Client: My target is NAD(P)H-quinone oxidoreductase subunit M from Acaryochloris marina: MLLKSTTRHIHIYTAEVENNELIPSESVLTLDVDPDNELVWSEDALQRVYAKFDELVETYSGEDLTDYNLRRIGSDLEHYVRSLLQKGIVGYNLSSRVRNFSMGLPQVIASESK

My starting minibinder is: GAIRIRLFRIGRSVILQIETDDDDYDEEEIEEIFERAERVAREEAGGDEEEYRLFLELIAFARALFRRYYFQ

Folding the sequences together gives this model.
């Protein structure tokens, strides 16, 4: 299979509903699969990550998406991507590593609260 | 490029998910993404006008943050 570089972003915005009012999260879950183009992806590898993300979101369906559950989705997905790297399904572009891969409350979002 | 938009409710939470395959969106492309999100919101609300209003509020919030990622 020919591996090629690509970029895919998944942005997750959440809010709570209380008394029929929307209360947006102070934090935004952002999944940026390869923000600096440091990895080499096949389309199949990308679809595996997106399917895993959907699975993780479904796993926590039926519960409120608390800050803890969002961080857990991010951690589990990061470990999944690392497993694809270890199996050689995803490779490094020029010896770079996955960076800025986050499914929880990214550092940029946390500094936004200032 | 392929764009996927999902809007749904889990318990008390509302979630908007936007999947994109490009780092370079111009103003017109970003507006089209959020116009499409509004159509998804109408479909997901299923005729419930209060639910649709709540979805539109999240979309407005997300649009501002999404634009910051692309224009900052």
């Amino acid at each position: 299979m020919l591996l090629k570089s690509t970029t895919r972003h998944i942005h997750i915005y959440t809010a709570e509903v209380e008394n029929n009012e929307l209360i947006p999260s102070e934090s935004v879950l952002t999944l940026d699969v390869d923000p600096d183009n440091e990895l080499v992806w096949s389309e199949d590898a990308l679809q595996r990550v997106y399917a895993k993300f959907d699975e993780l979101v479904e796993t926590y369906s039926g519960e409120d998406l608390t800050d803890y559950n969002l961080r857990r989705i991010g951690s589990d997905l990061e470990h999944y991507v690392r497993s694809l790297l270890q199996k050689g399904i995803v490779g490094y572009n020029l010896s770079s590593r996955v960076r800025n891969f986050s499914m929880g409350l990214p550092q940029v979002i946390a500094s936004e609260s200032k | 490029g392929a764009i996927r938009i999902r809007l749904f409710r889990i318990g008390r939470s509302v979630i908007l998910q936007i999947e994109t395959d490009d780092d370079d969106y111009d103003e017109e492309e970003i507006e089209e993404i959020f116009e499409r999100a509004e159509r998804v919101a109408r479909e997901e609300a299923g005729g419930d006008e209060e639910e649709y209003r709540l979805f539109l509020e999240l979309i407005a919030f997300a649009r501002a943050l999404f634009r910051r990622y692309y224009f900052q």

Consultant: All the structures and binding outcomes here are computed predictions, not measurements.

Client: What would you expect from S13T+V14L+E19S in the binder?

Consultant: Expect stronger binding, probably. On the binder's second strand, L14 keeps the backbone hydrogen bond to target A15 and adds packing against target V17 and L22. S19 removes a negative charge near target D54 and hydrogen-bonds to target Y50. T13 packs against target L65 instead of bonding to its backbone. Better hydrophobic coverage may help, but no replacement is isolated. This variant becomes the template.

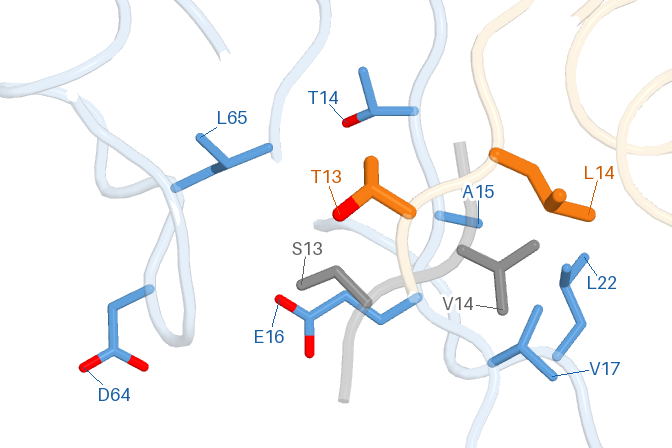
V14L and S13T near target A15, V17, L22 and L65, with old side chains gray, new ones orange and target residues blue. Dashes in these pictures mark polar contacts in a single prediction; a bond that most other predictions lack is treated as absent in the text.

Client: Does I10R+L16I+Q17V weaken binding?

Consultant: No, predicted binding looks unaffected. R10 adds a salt bridge to target D54, I16 preserves the contacts with target Y13, and position 17 moves its packing from target Y50 to I12. Binder L58 loses target Y13, possibly offsetting any gain. The template stays.

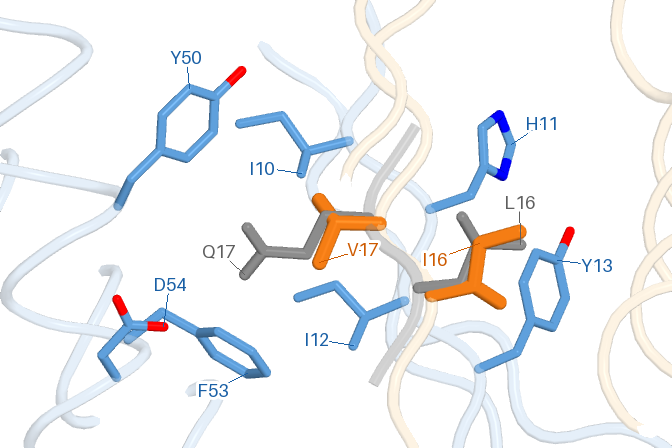
Q17V and L16I near target I12, Y13 and Y50.

Client: How would R12K+S19E+L54R+L65R change the interaction?

Consultant: It likely wouldn't change predicted binding. K12, E19 and R65 form salt bridges with target E18, R8 and E26, respectively, but E19 also puts negative charge back beside target D54. These effects may cancel, and nothing carries forward.

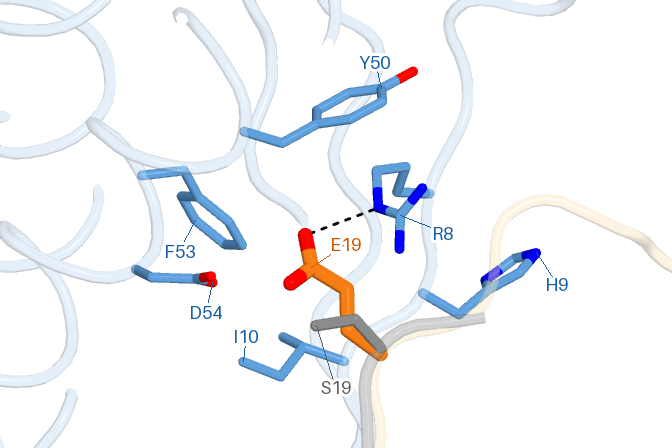
S19E near target R8 and D54, with the old binder overlaid on the new pose.

Client: Can you tell me how binding shifts, if at all, with R4T+R12K+Q17I+V40I?

Consultant: It isn't predicted to shift. T4 gives up a salt bridge to target E43, while K12 gains bridges to target E16 and E63. Position 17 trades target Y50 for hydrophobic I12 and F53, and position 40 stays off the interface. Keep the template.

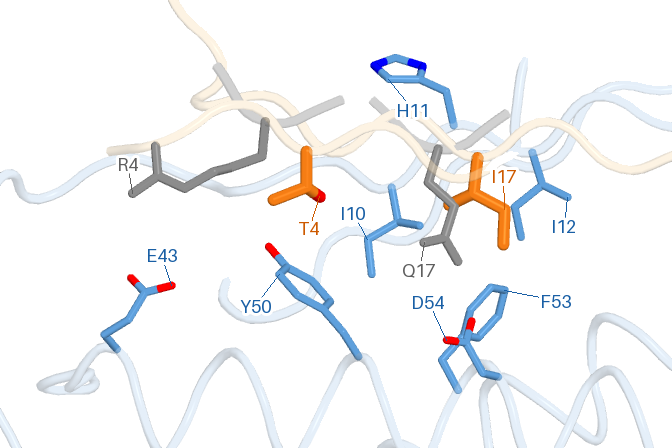
Q17I and R4T near target I12, E43, Y50 and F53.

Client: Would ordering R4T+D23E+E32R+L65K give me a better binder?

Consultant: Yes, a better one is predicted. On the second helix, K65 retains leucine's packing against target Y13 and V28 and adds a salt bridge to target E26, suiting lysine's greasy stem and charged tip. E23 keeps the bridge to target R8, and binder R12 gains one to target D64. Neither T4 nor R32 makes lasting contact. The contacts don't single out a cause, but this variant becomes the template.

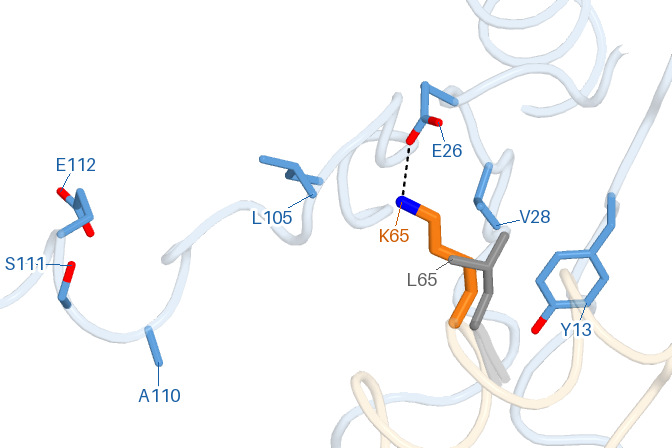
L65K near target Y13, E26 and V28.

Client: What's the binding verdict on D22E+L54M+F55Y?

Consultant: Indifferent: no real predicted change. M54 still rests on target V17 and also reaches target N20. Position 22 only grazes the target either way, and position 55 doesn't engage it. The template stands.

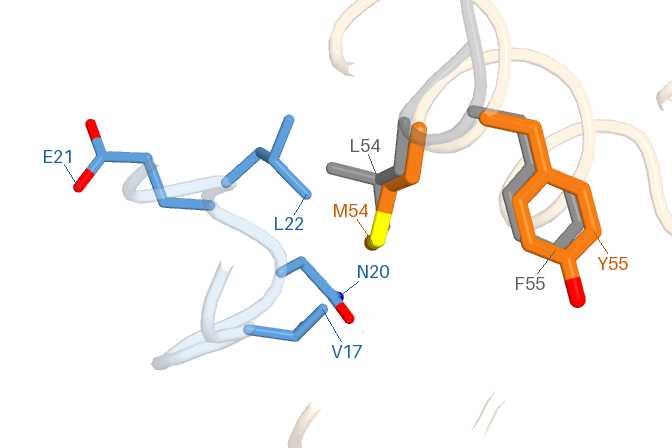
L54M and F55Y near target V17 and N20.

Client: What would you expect from D24E+E38L+L54M?

Consultant: Expect roughly unchanged binding. Positions 24 and 38 make no lasting contact before or after, and methionine covers target V17 as leucine does. The template remains.

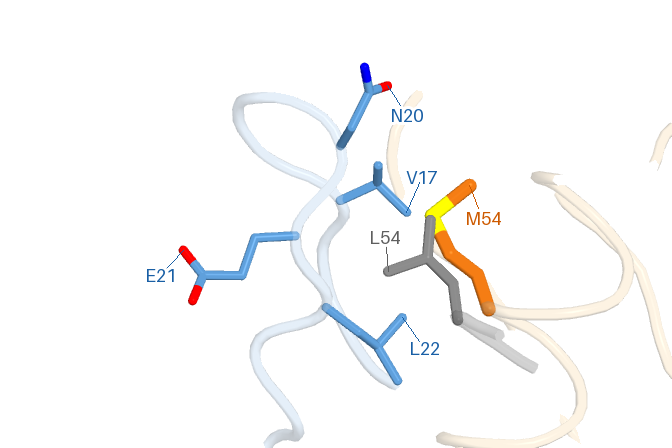
L54M near target V17 and L22.

Client: Does R12K+T13F+S19E+E23D weaken binding?

Consultant: Yes, in the prediction it does. F13 still packs against target E16 but lacks threonine's hydrogen bond to it. The shorter D23 exchanges the bridge to target R8 for a hydrogen bond to target H9. K12 bridges to target E16 instead of D64, and E19 lies against target I10 and Y50. Binder I15 also loses target F53 and V57, so several changes could contribute. None is kept.

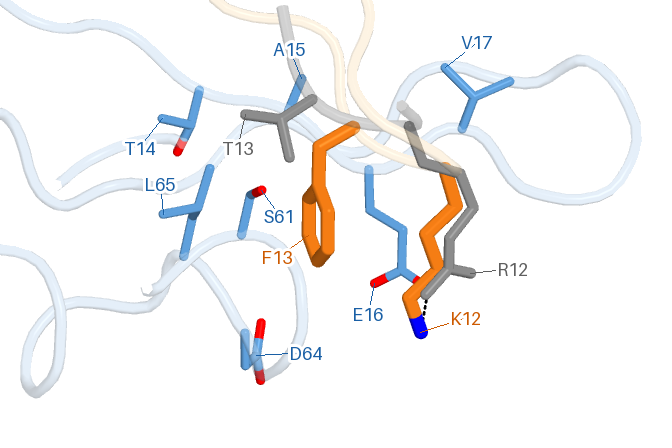
T13F and R12K near target E16, D64 and L65.

Client: How would R12V+E50L+F61N+K65V change the interaction?

Consultant: Its modelled strength stays about the same. Salt bridges to target D64 and E26 disappear, as do the hydrogen bond to target N20 and the ring packing against target P24 and S25. However, V12 keeps its backbone bond to target V17, and V65 still covers target Y13 and V28 while reaching I109 and E112. Those bridges therefore seem dispensable. The template stays.

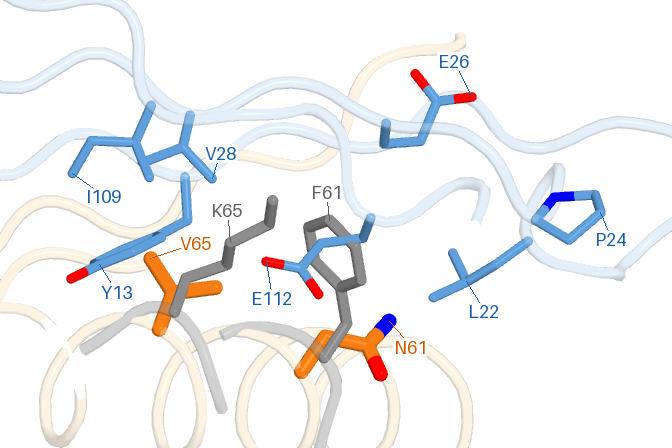
K65V and F61N near target Y13, P24, E26 and V28.

Client: How does binding shift, if at all, with R6K+L14Q+I15M+E50H?

Consultant: Predicted binding shifts downward. K6 keeps the bridge to target D54, and M15 broadens its packing. Q14 retains leucine's contacts but sets a polar amide against hydrophobic target V17 and L22, plausibly a cost. H50 loses the hydrogen bond to target N20, and binder E23 and K65 lose their bridges. The blame can't be assigned to one replacement. Keep the template.

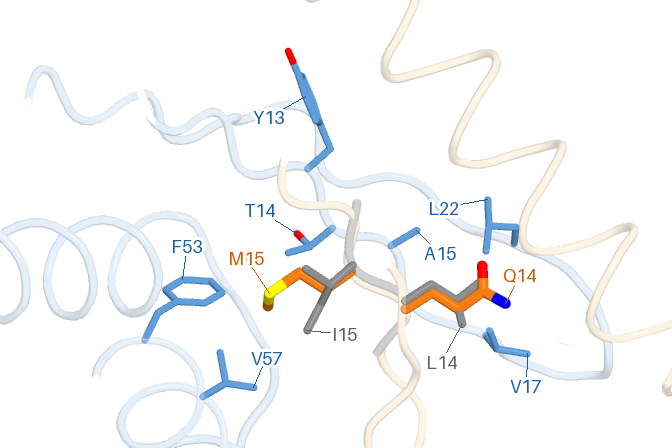
I15M and L14Q near target V17, L22, F53 and V57.

Client: Would ordering Q17I+E23D+R68E give me a better binder?

Consultant: No, expect an equivalent one. I17 packs against target I12, Y50 and F53, which glutamine only brushes. D23 swaps the bridge to target R8 for hydrogen bonds to target T7 and H9, while position 68 stays unengaged. The extra packing brings no net gain, so the template stands.

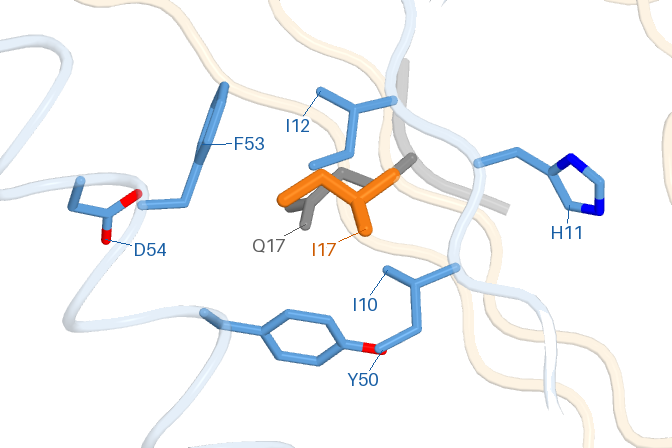
Q17I near target I12, Y50 and F53.

Client: What's the verdict on I10V+T13N+I18R+E57I?

Consultant: Unfavorable: far weaker predicted binding. The binder can't be placed reliably, so its new contacts are unknown. In the template, I10, T13 and E57 touch target V57, E16 and L22, respectively, and I18 pairs with the backbone of target H11. A charged arginine might disrupt that paired strand, but this is conjecture. The variant is dropped.

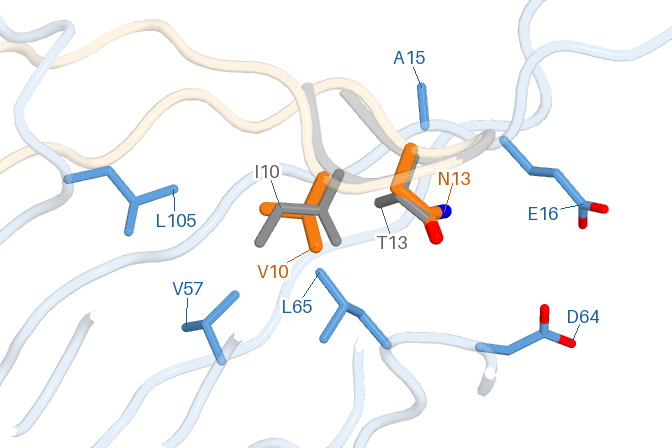
T13N and I10V with target E16, V57 and L65, the old binder overlaid on the new pose.

Client: What would you expect from T20Y+D21A+E57W?

Consultant: Expect stronger binding, probably. Y20 loses threonine's backbone pairing with target R8 but keeps it with H9, packs against target H9 and H11, and hydrogen-bonds to the latter. Position 21 moves from target T6 to Y50, and W57 extends the contact with target L22 to P24. The pose shifts, with binder R6 bridging to target E58 instead of D54. Broad aromatic rings may cover the target better, though the credit is shared. This becomes the template.

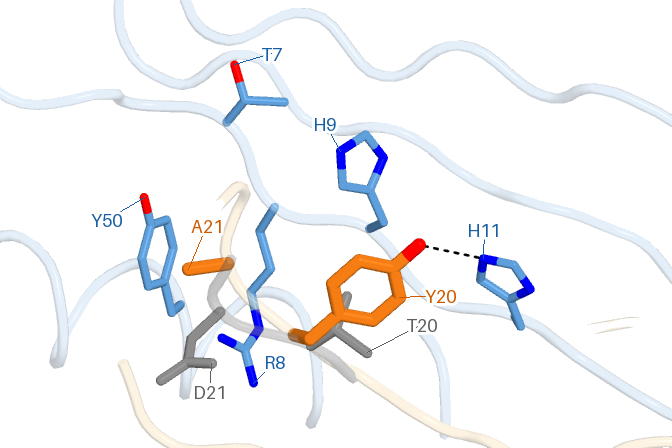
T20Y and D21A near target H9, H11 and Y50, with the old binder overlaid on the new pose.

Client: Does R12K+Y20T+D22E+A60R weaken binding?

Consultant: Yes, the predicted loss is large. T20 maintains backbone pairing but loses tyrosine's contacts with target H11. E22 gives up pairing with target T7, K12 loses the bridge to target E18, and R60 makes no lasting contact. This supports a role for Y20 without isolating it. The template stays.

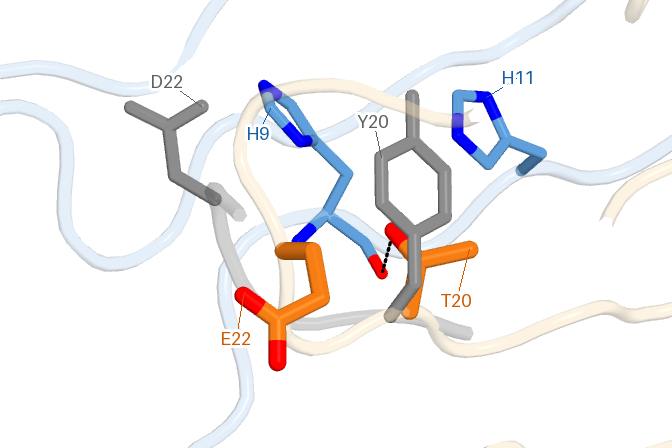
Y20T and D22E near target H9 and H11, with the old binder overlaid on the new pose.

Client: How would L16Y+S19W+L58R change the interaction?

Consultant: It is predicted to weaken it greatly, leaving no trustworthy pose. In the template, both leucines pack against target Y13, while small S19 touches target I10 and hydrogen-bonds to target D54. Added bulk and charge may not fit there, though no new contacts are available to confirm it. The template stays.

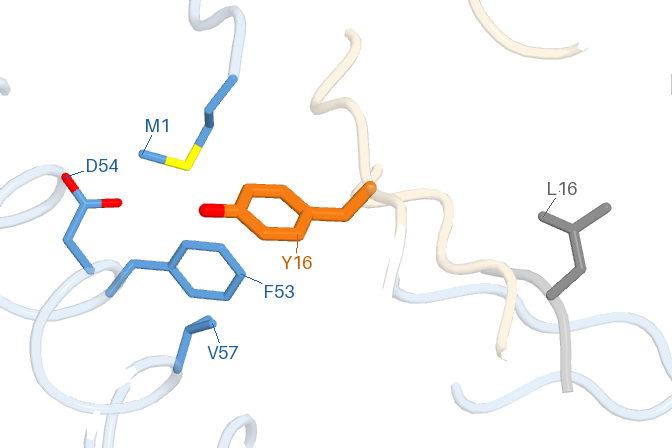
L16Y with target F53, D54 and V57, the old binder overlaid on the new pose.

Client: Which design is best overall?

Consultant: The one carrying R4T+S13T+V14L+E19S+T20Y+D21A+D23E+E32R+E57W+L65K. Its predicted binding is far better than the starting design's, with moderate confidence in the interface. Its sequence is: GAITIRLFRIGRTLILQISYADEDYDEEEIERIFERAERVAREEAGGDEEEYRLFLWLIAFARAKFRRYYFQ

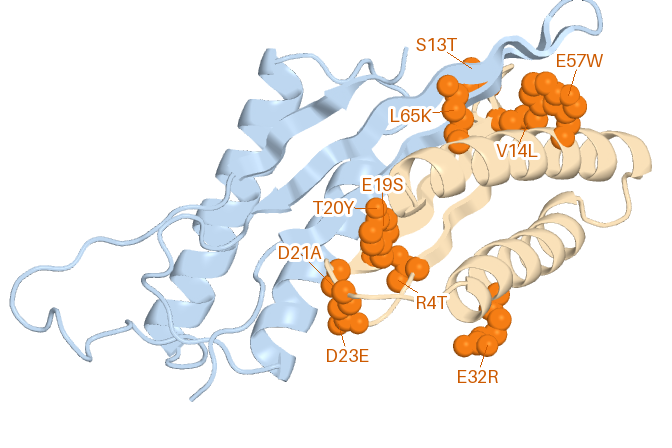
The final complex, with the target pale blue, the binder pale orange and side chains that differ from the start as orange spheres.

Client: What does this target want from a binder?

Consultant: The predictions favor backbone pairing from binder positions 12, 14, 16, 18, 20 and 22 to target V17, A15, Y13, H11, H9 and T7. Along that stretch, they favor leucine at 14 and 16 against target V17 and Y13, a small polar residue at 19 near target D54, and tyrosine at 20 against the target's histidines.

On the second helix, they favor hydrophobic or aromatic side chains at 54, 57, 58 and 61 over target Y13, V17, L22 and P24. Position 65 tolerates varied side chains that pack against target Y13.

Extra salt bridges alone don't reliably improve predicted binding. Avoid polarity at 14, charge at 18 or 58, bulky rings at 13, 16 or 19, and losing Y20, remembering that each warning comes from replacements made in combination.